Nanobody substitutions against the protein abrupt

The surface covered by the nanobody lay near the C-terminal end of the target, the protein abrupt from Eumalacostraca. It consisted of a helical stretch and the loop that follows it, which is rich in isoleucine and phenylalanine. Every structure and every effect on binding described here was predicted by computation, not measured.

Target sequence: MDGKRYALRWRHHQSTVVAEVGSLYRDSALVDVTLACEDQRTYQAHKLVLSACSQYFQSLFSRHPAHQHPIIFLKDVRGDECEALLTYMYKGEVSVNQDQIPRILRVASSLQVFIEIFFFYHNLS

Starting nanobody: QVQLVESGGGLVQAGGSLRLSCAASGFTSIYGSMAWYRQAPGKEREWVAAIQLLSDLTRYADSVKGRFTISRDNAKNTVYLQMNSLKPEDTAVYYCNVRALDEGLEVLDYWGQGTQVTVSA

Computed backbone of the complex, before any changes:
Amino acid sequence: MDGKRYALRWRHHQSTVVAEVGSLYRDSALVDVTLACEDQRTYQAHKLVLSACSQYFQSLFSRHPAHQHPIIFLKDVRGDECEALLTYMYKGEVSVNQDQIPRILRVASSLQVFIEIFFFYHNLS
Amino acid sequence: QVQLVESGGGLVQAGGSLRLSCAASGFTSIYGSMAWYRQAPGKEREWVAAIQLLSDLTRYADSVKGRFTISRDNAKNTVYLQMNSLKPEDTAVYYCNVRALDEGLEVLDYWGQGTQVTVSA
């Protein structure tokens, strides 16, 4: 029989890595893409995160890997919708007004981002 | 009135297949998702799979990826869960859920009554 095998394990690996990526977004560190919205607002982000969360961005960046820092214009996307989706992609949740949800879901659909409405409805009881 | 009716559960041998159906009525929204959850005895209800109504994008729990497929039939307003390569660990009551906004921006969050799936060794 071969010698003993040991497992080296990083507890909380997934949560730690996600938190550190969120810090890079907050600090605009290591950003490699700029999203430009129809209302002229811009947001810097990471191609890796956008590609992991969006099949649209995954396809786009796979076809054009040589661009060092592209600027991507998002037609028909307002800055507040873009910011909400970016928060969602980096943190896994975002709070938005109920009346914004149809627009955000339409933008998410066009960018092929999966969003499940997880609505904690606080009754007045 | 929104109603979700699950069917297709039963007893099956390990390695077998079942197809669950969830017939939905009383809503027409495309703003949201439908999902399958399951609950084994003595355990918390866990998410299994989801499909977005607007885009048909799908997501799966790691424990079922490659074995289960969620789909839907818009003409019949029905969501399916094709379950292949079933294991005893898949034994549970399977629930259909819709979480969406209706036309009046009211939150729809409805559950079916569930259908039992039992997978014998």

Residues are numbered sequentially along each chain, without an antibody numbering scheme. In the starting model, the binder's CDR1 met the target helix around Pro102 and Arg106, CDR2 reached from the helix to Phe114 in the loop, and CDR3 spanned Gln98 and the segment from Ile117 to Phe119. Each round was built on the best design so far, called the baseline, and compared with it.

1. L57V, in CDR2, ranked worse and was not kept. The binder's Leu57 had lain against target Gln112, Val113 and Phe114. With valine the nanobody adopted a different pose, in which this side chain only grazed target Phe118. Valine is a carbon shorter and branches next to the backbone, so it may have lacked the reach to hold this part of the loop.

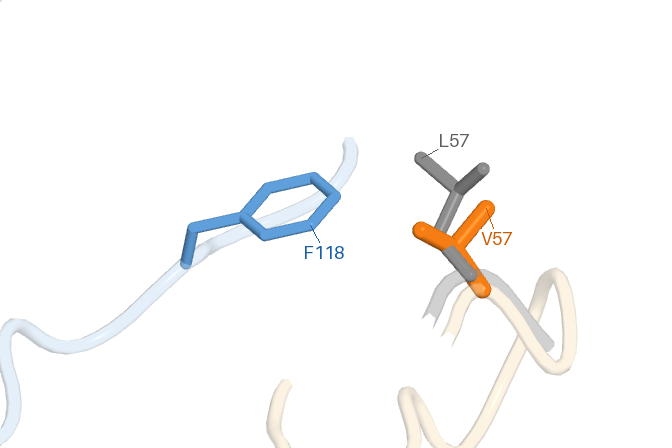
L57V near target Phe118, with the old binder laid onto the new pose; the old side chain is gray, the new one orange and target residues blue. Throughout, dashed lines are the polar contacts of just the one model drawn; the text goes by what most predictions agree on, which may be fewer bonds.

2. T58V, also in CDR2, left predicted binding essentially unchanged, and the baseline stood. Threonine and valine are close in shape, and each only brushed target Phe114. Exchanging a hydroxyl for a methyl apparently mattered little at the edge of the interface.

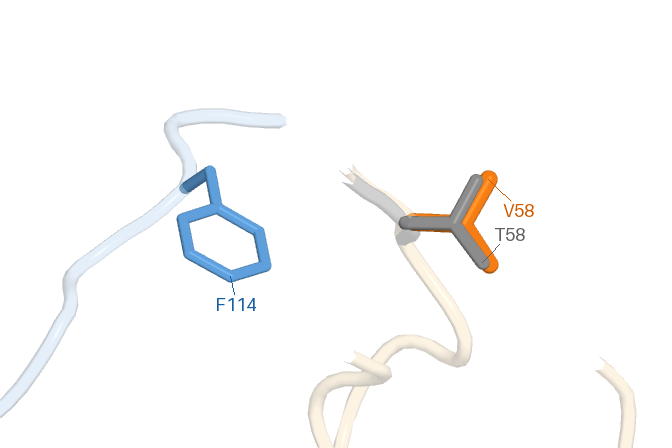
T58V beside target Phe114.

3. Q52M, in CDR2, was predicted to be very harmful and was dropped. The binder's Gln52 had packed against target Phe114 and Ile115 and hydrogen-bonded to the Ile115 backbone. The methionine variant could not be placed reliably on the target, so there were no new contacts to interpret. Its long, flexible side chain may have fitted this spot poorly.

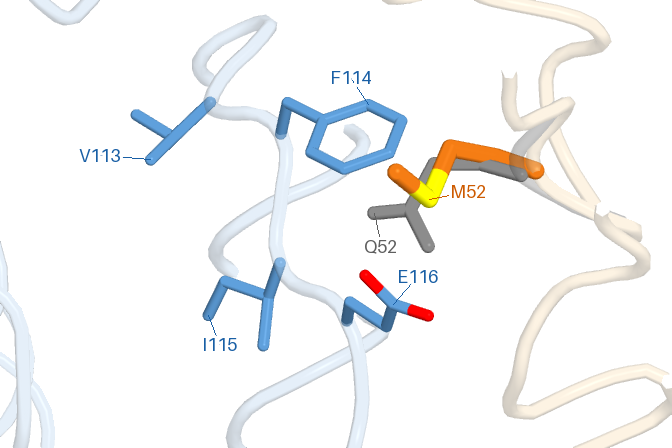
Q52M laid onto the earlier design's pose, with target Val113, Phe114, Ile115 and Glu116.

4. Q52F in CDR2, together with L105Y and V107F in CDR3, ranked far worse and was discarded. Besides the contacts of Gln52, the baseline had binder Leu105 against target Asp99 and Pro102, with a backbone hydrogen bond to Gln98, and binder Val107 against target Phe119. The variant gave no trustworthy complex. The aromatic rings may have crowded the interface, but no single substitution could be blamed.

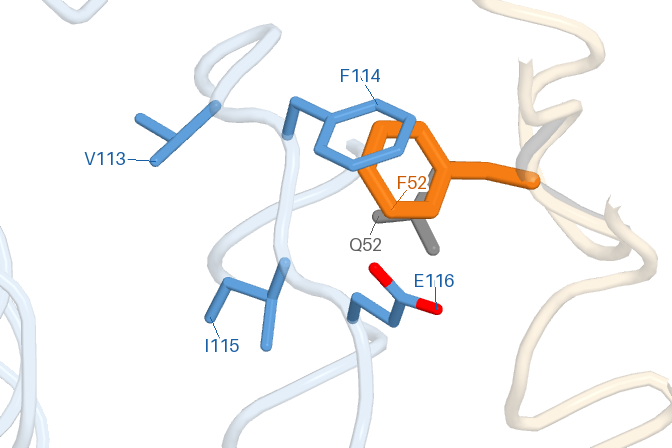
Q52F laid onto the earlier design's pose, with the target loop from Val113 to Glu116.

5. S33T, in CDR1, improved predicted binding and became part of the baseline. The binder's Ser33 had scarcely reached target Glu116, whereas threonine packed against it. The extra methyl group probably filled a small gap while preserving a hydroxyl suited to a polar neighbour.

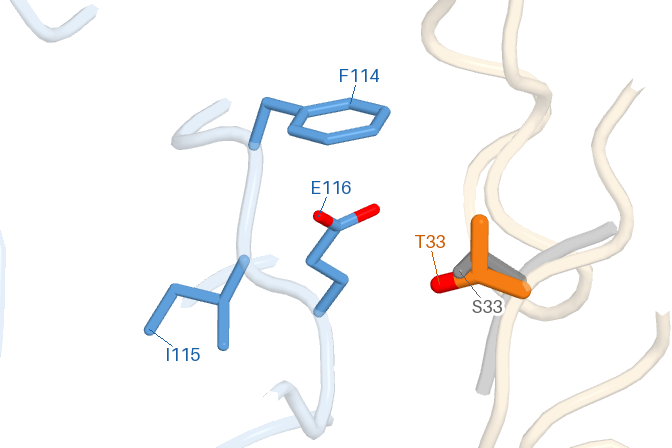
S33T with target Phe114, Ile115 and Glu116.

6. L108E, in CDR3, ranked better and was carried forward with S33T. Neither leucine nor glutamate made a lasting contact with the target. Nearby, binder Leu101 gained packing against target Gln98, while binder Arg99 lost its packing on target Phe118 and binder Leu105 lost that on target Asp99. These shifts did not clearly explain the gain. A charged side chain may simply have suited an exposed position better than a hydrophobic one.

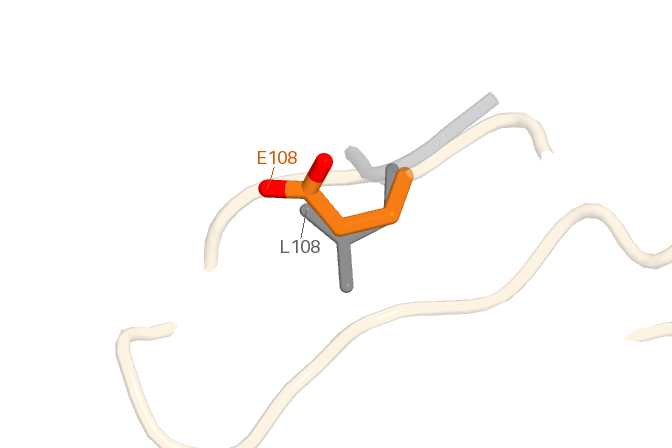
L108E, with no target residue close enough to be drawn.

7. With L54A in CDR2 and L101K and D109S in CDR3, predicted binding was greatly reduced, and the set was rejected. Binder Leu54 had rested on target Leu105, Arg106 and Ser109, binder Leu101 on target Gln98, Ile101 and Pro102, and binder Asp109 on target Phe119. No dependable pose emerged. Trimming one leucine and replacing another with a charge plausibly undermined the packing along the helix, though the individual effects could not be separated.

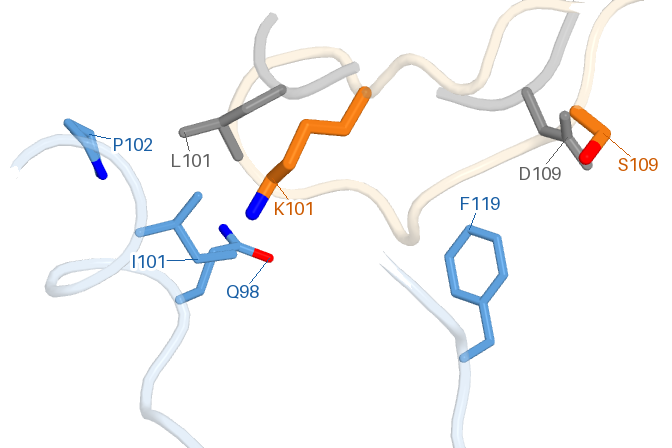
L101K and D109S laid onto the earlier design's pose, with target Gln98, Ile101, Pro102 and Phe119.

8. Q52L was predicted to be harmless but no advance, so the baseline retained glutamine. Leucine kept the packing against target Phe114 and Ile115 and gave up the backbone hydrogen bond. Elsewhere, binder Leu105 regained target Asp99, while binder Ala50 lost target Phe114 and binder Leu101 lost target Gln98. The hydrogen bond was therefore dispensable in the model. Given the result with methionine, a compact shape seemed to count for more than polarity.

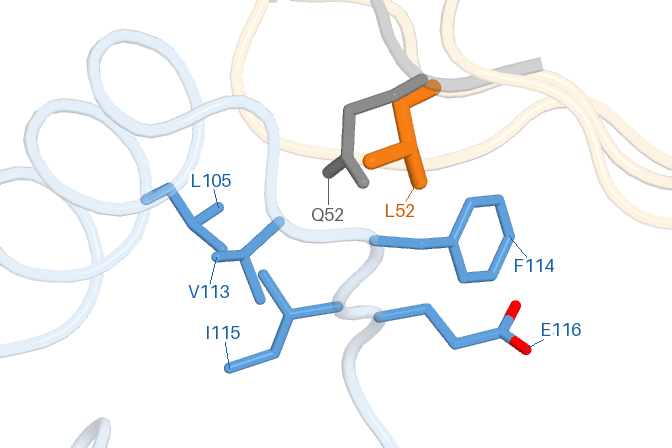
Q52L with target Leu105 and the loop from Val113 to Glu116.

9. Q52R ranked far worse and was set aside. In place of glutamine's fit against target Phe114 and Ile115, the prediction offered no credible arrangement of the complex. Arginine is long and charged, and probably could not be accommodated against this largely nonpolar stretch, in keeping with a preference for a shorter side chain.

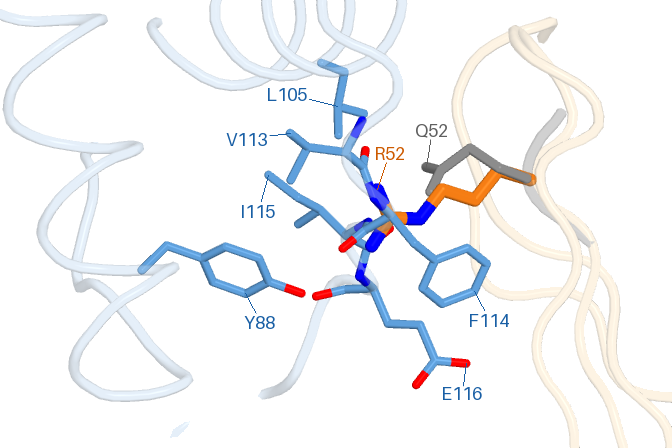
Q52R laid onto the earlier design's pose, with target Tyr88, Leu105 and Val113 to Glu116.

10. L57Q reduced predicted binding and was not adopted. Glutamine formed hydrogen bonds to the backbone of target Gln112 and Val113 and still packed against Gln112, but leucine's packing on Val113 and Phe114 was gone. The new polar bonds, which must compete with water, apparently did not repay the loss of hydrophobic contact.

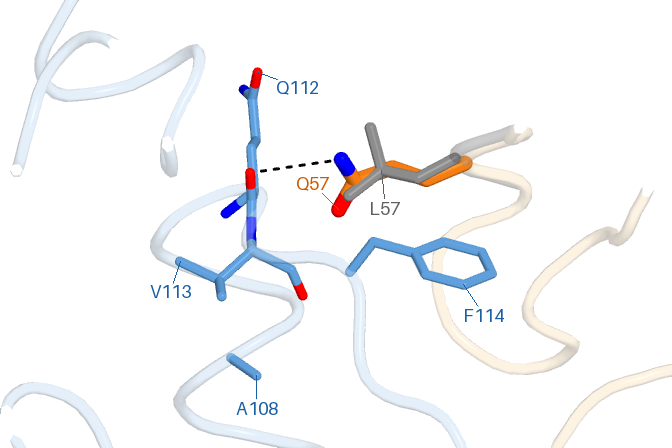
L57Q with target Ala108, Gln112, Val113 and Phe114.

11. The combination of I51L and R59Q in CDR2 with R99W in CDR3 was predicted to be very harmful, and the baseline stayed as it was. Binder Arg59 had packed against target Phe114, which binder Ile51 only skimmed, and binder Arg99 had lightly touched target Ile117, Phe118 and Phe119. The variant's position on the target was too uncertain to interpret. Losing either arginine or adding a bulky tryptophan could have contributed.

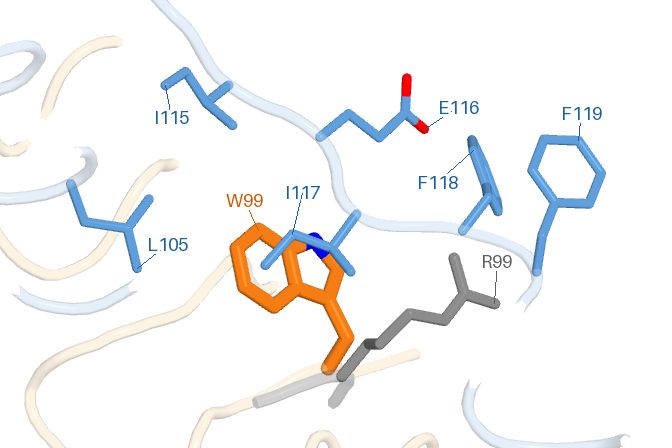
R99W with target Leu105 and the loop from Ile115 to Phe119.

12. L57V, now made on the baseline containing S33T and L108E, ranked worse and was again left out. This time valine stayed against target Gln112 and Phe114 but missed Val113. Binder Thr33 picked up target Phe114 and binder Leu105 picked up target Asp99, while binder Leu101 lost target Gln98. Both valine and glutamine had given up the packing on target Val113, which suggested that the position needed leucine's reach as well as its nonpolar character.

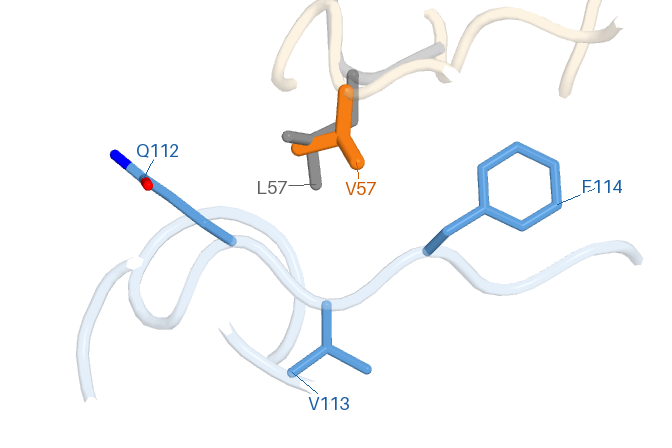
L57V with target Gln112, Val113 and Phe114.

13. Predicted binding fell sharply with Y31E, in CDR1, and tyrosine was retained. The binder's Tyr31 had covered target Pro102 and Leu105 while hydrogen-bonding to Arg106. Glutamate made a salt bridge with Arg106 but lost the ring's packing. Binder Leu54 also came away from target Leu105 and Arg106, and binder Leu101 from target Gln98, although binder Leu105 gained target Pro102. An exposed charge pair was probably a poor exchange for a ring that both covered the helix and supported neighbouring contacts.

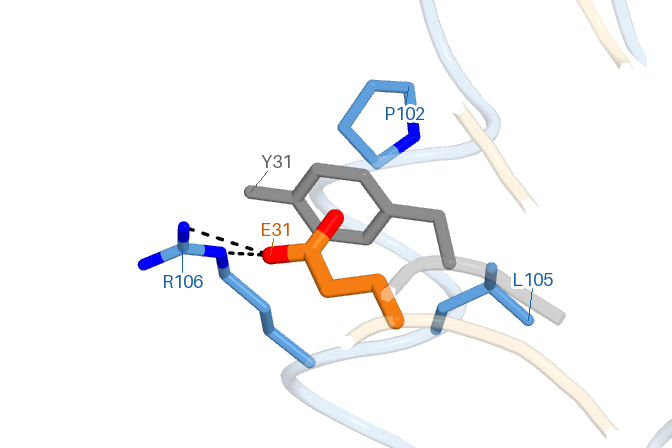
Y31E with target Pro102, Leu105 and Arg106.

14. G32L in CDR1, L57I in CDR2 and L105F in CDR3 together ranked far worse and were not kept. Binder Gly32 had sat just within reach of target Leu105, binder Leu57 had covered target Gln112 to Phe114, and the backbone of binder Leu105 had hydrogen-bonded to target Gln98. No convincing complex was obtained. Added bulk at positions 32 and 105, or valine-like branching at 57, might each have been responsible.

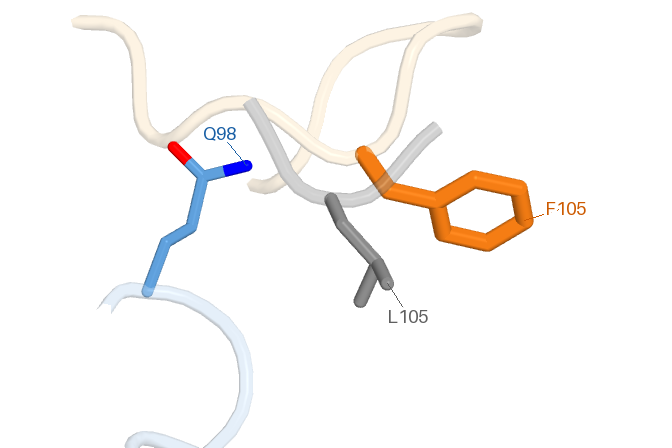
L105F laid onto the earlier design's pose, beside target Gln98.

15. R99S, in CDR3, was predicted to be strongly harmful and was rejected. The binder's Arg99 had made only glancing contact with target Ile117, Phe118 and Phe119, and serine made none that persisted. Binder Leu105 gained target Asp99, and binder Leu101 lost target Gln98. Such modest changes did not account for so large a drop. Arginine may have helped to shape CDR3, perhaps through the binder's own acidic residues.

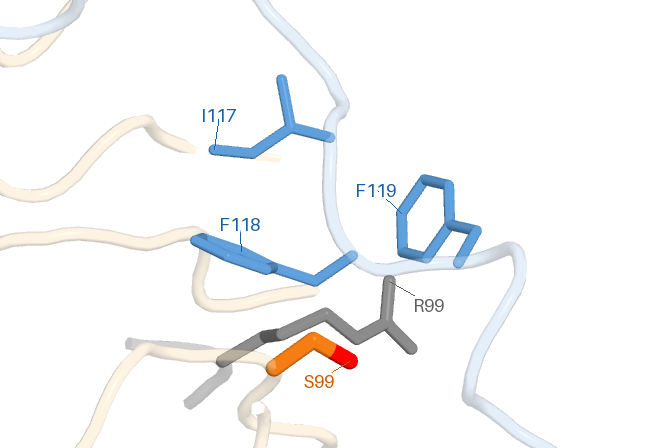
R99S with target Ile117, Phe118 and Phe119.

16. Q52L in CDR2, combined with A100V and V107L in CDR3, improved predicted binding, and all three entered the baseline. Binder Leu107 added target Phe118 to the Ile117 and Phe119 that valine had covered. Binder Leu52 packed only against target Phe114, and binder Val100 lost alanine's faint contact with target Ile117. Binder Leu101 gained target Ile117 and lost Gln98, binder Leu105 gained target Asp99 and Pro102, and binder Ala50 lost target Phe114. Since Q52L alone had been neutral, fuller hydrophobic packing by CDR3 was a plausible explanation, but neither CDR3 substitution was tested alone and all three may have cooperated.

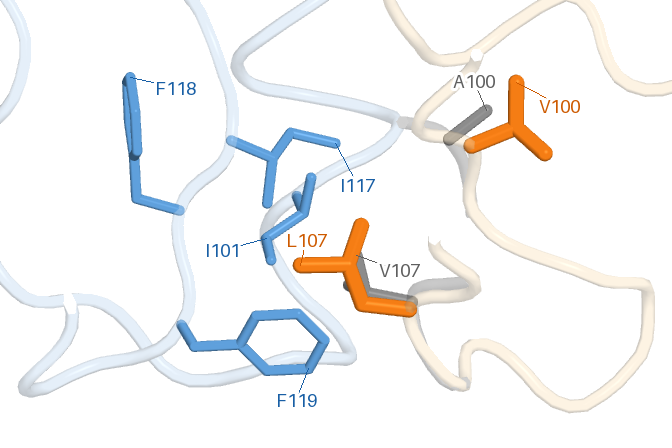
V107L and A100V with target Ile101, Ile117, Phe118 and Phe119.

The design from round 16 was the best overall, carrying S33T, Q52L, A100V, V107L and L108E. It ranked far better than the starting nanobody, and its interface was predicted with confidence.

Final nanobody: QVQLVESGGGLVQAGGSLRLSCAASGFTSIYGTMAWYRQAPGKEREWVAAILLLSDLTRYADSVKGRFTISRDNAKNTVYLQMNSLKPEDTAVYYCNVRVLDEGLELEDYWGQGTQVTVSA

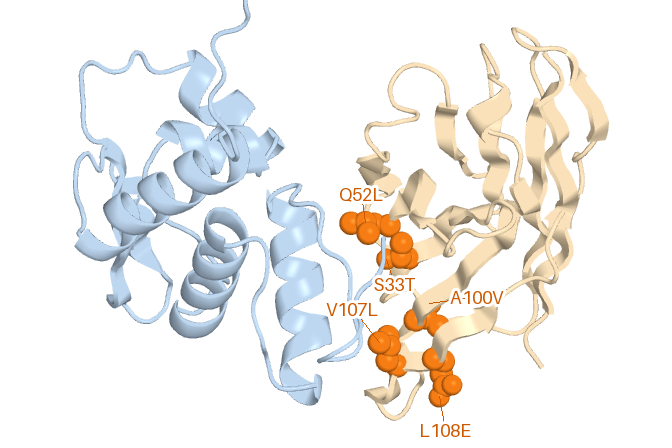
The whole final complex, with the target pale blue, the binder pale orange and the side chains that differ from the start as orange spheres.

The predictions favored a binder that covered both the helix and the loop with closely fitted, mostly nonpolar side chains. On the helix, that meant a tyrosine at binder position 31 over target Pro102, Leu105 and Arg106, accompanied in the best model by binder leucines at 54, 101 and 105. On the loop, it meant leucine at binder position 57 across target Gln112 to Phe114, a compact leucine or glutamine at 52 with Arg59 also against target Phe114, and threonine at 33 against target Glu116. Leucine at binder position 107 covered target Ile117 to Phe119, although its benefit was seen only in combination. Binder Arg99 and Glu108 were favored despite little or no direct contact.

The predictions argued against long side chains at binder position 52, shortening Leu57 or Arg99, and trading the packing of Tyr31 or Leu57 for a salt bridge or hydrogen bonds. Every combination that introduced a new aromatic ring also ranked far worse, though the rings themselves were never isolated as the cause.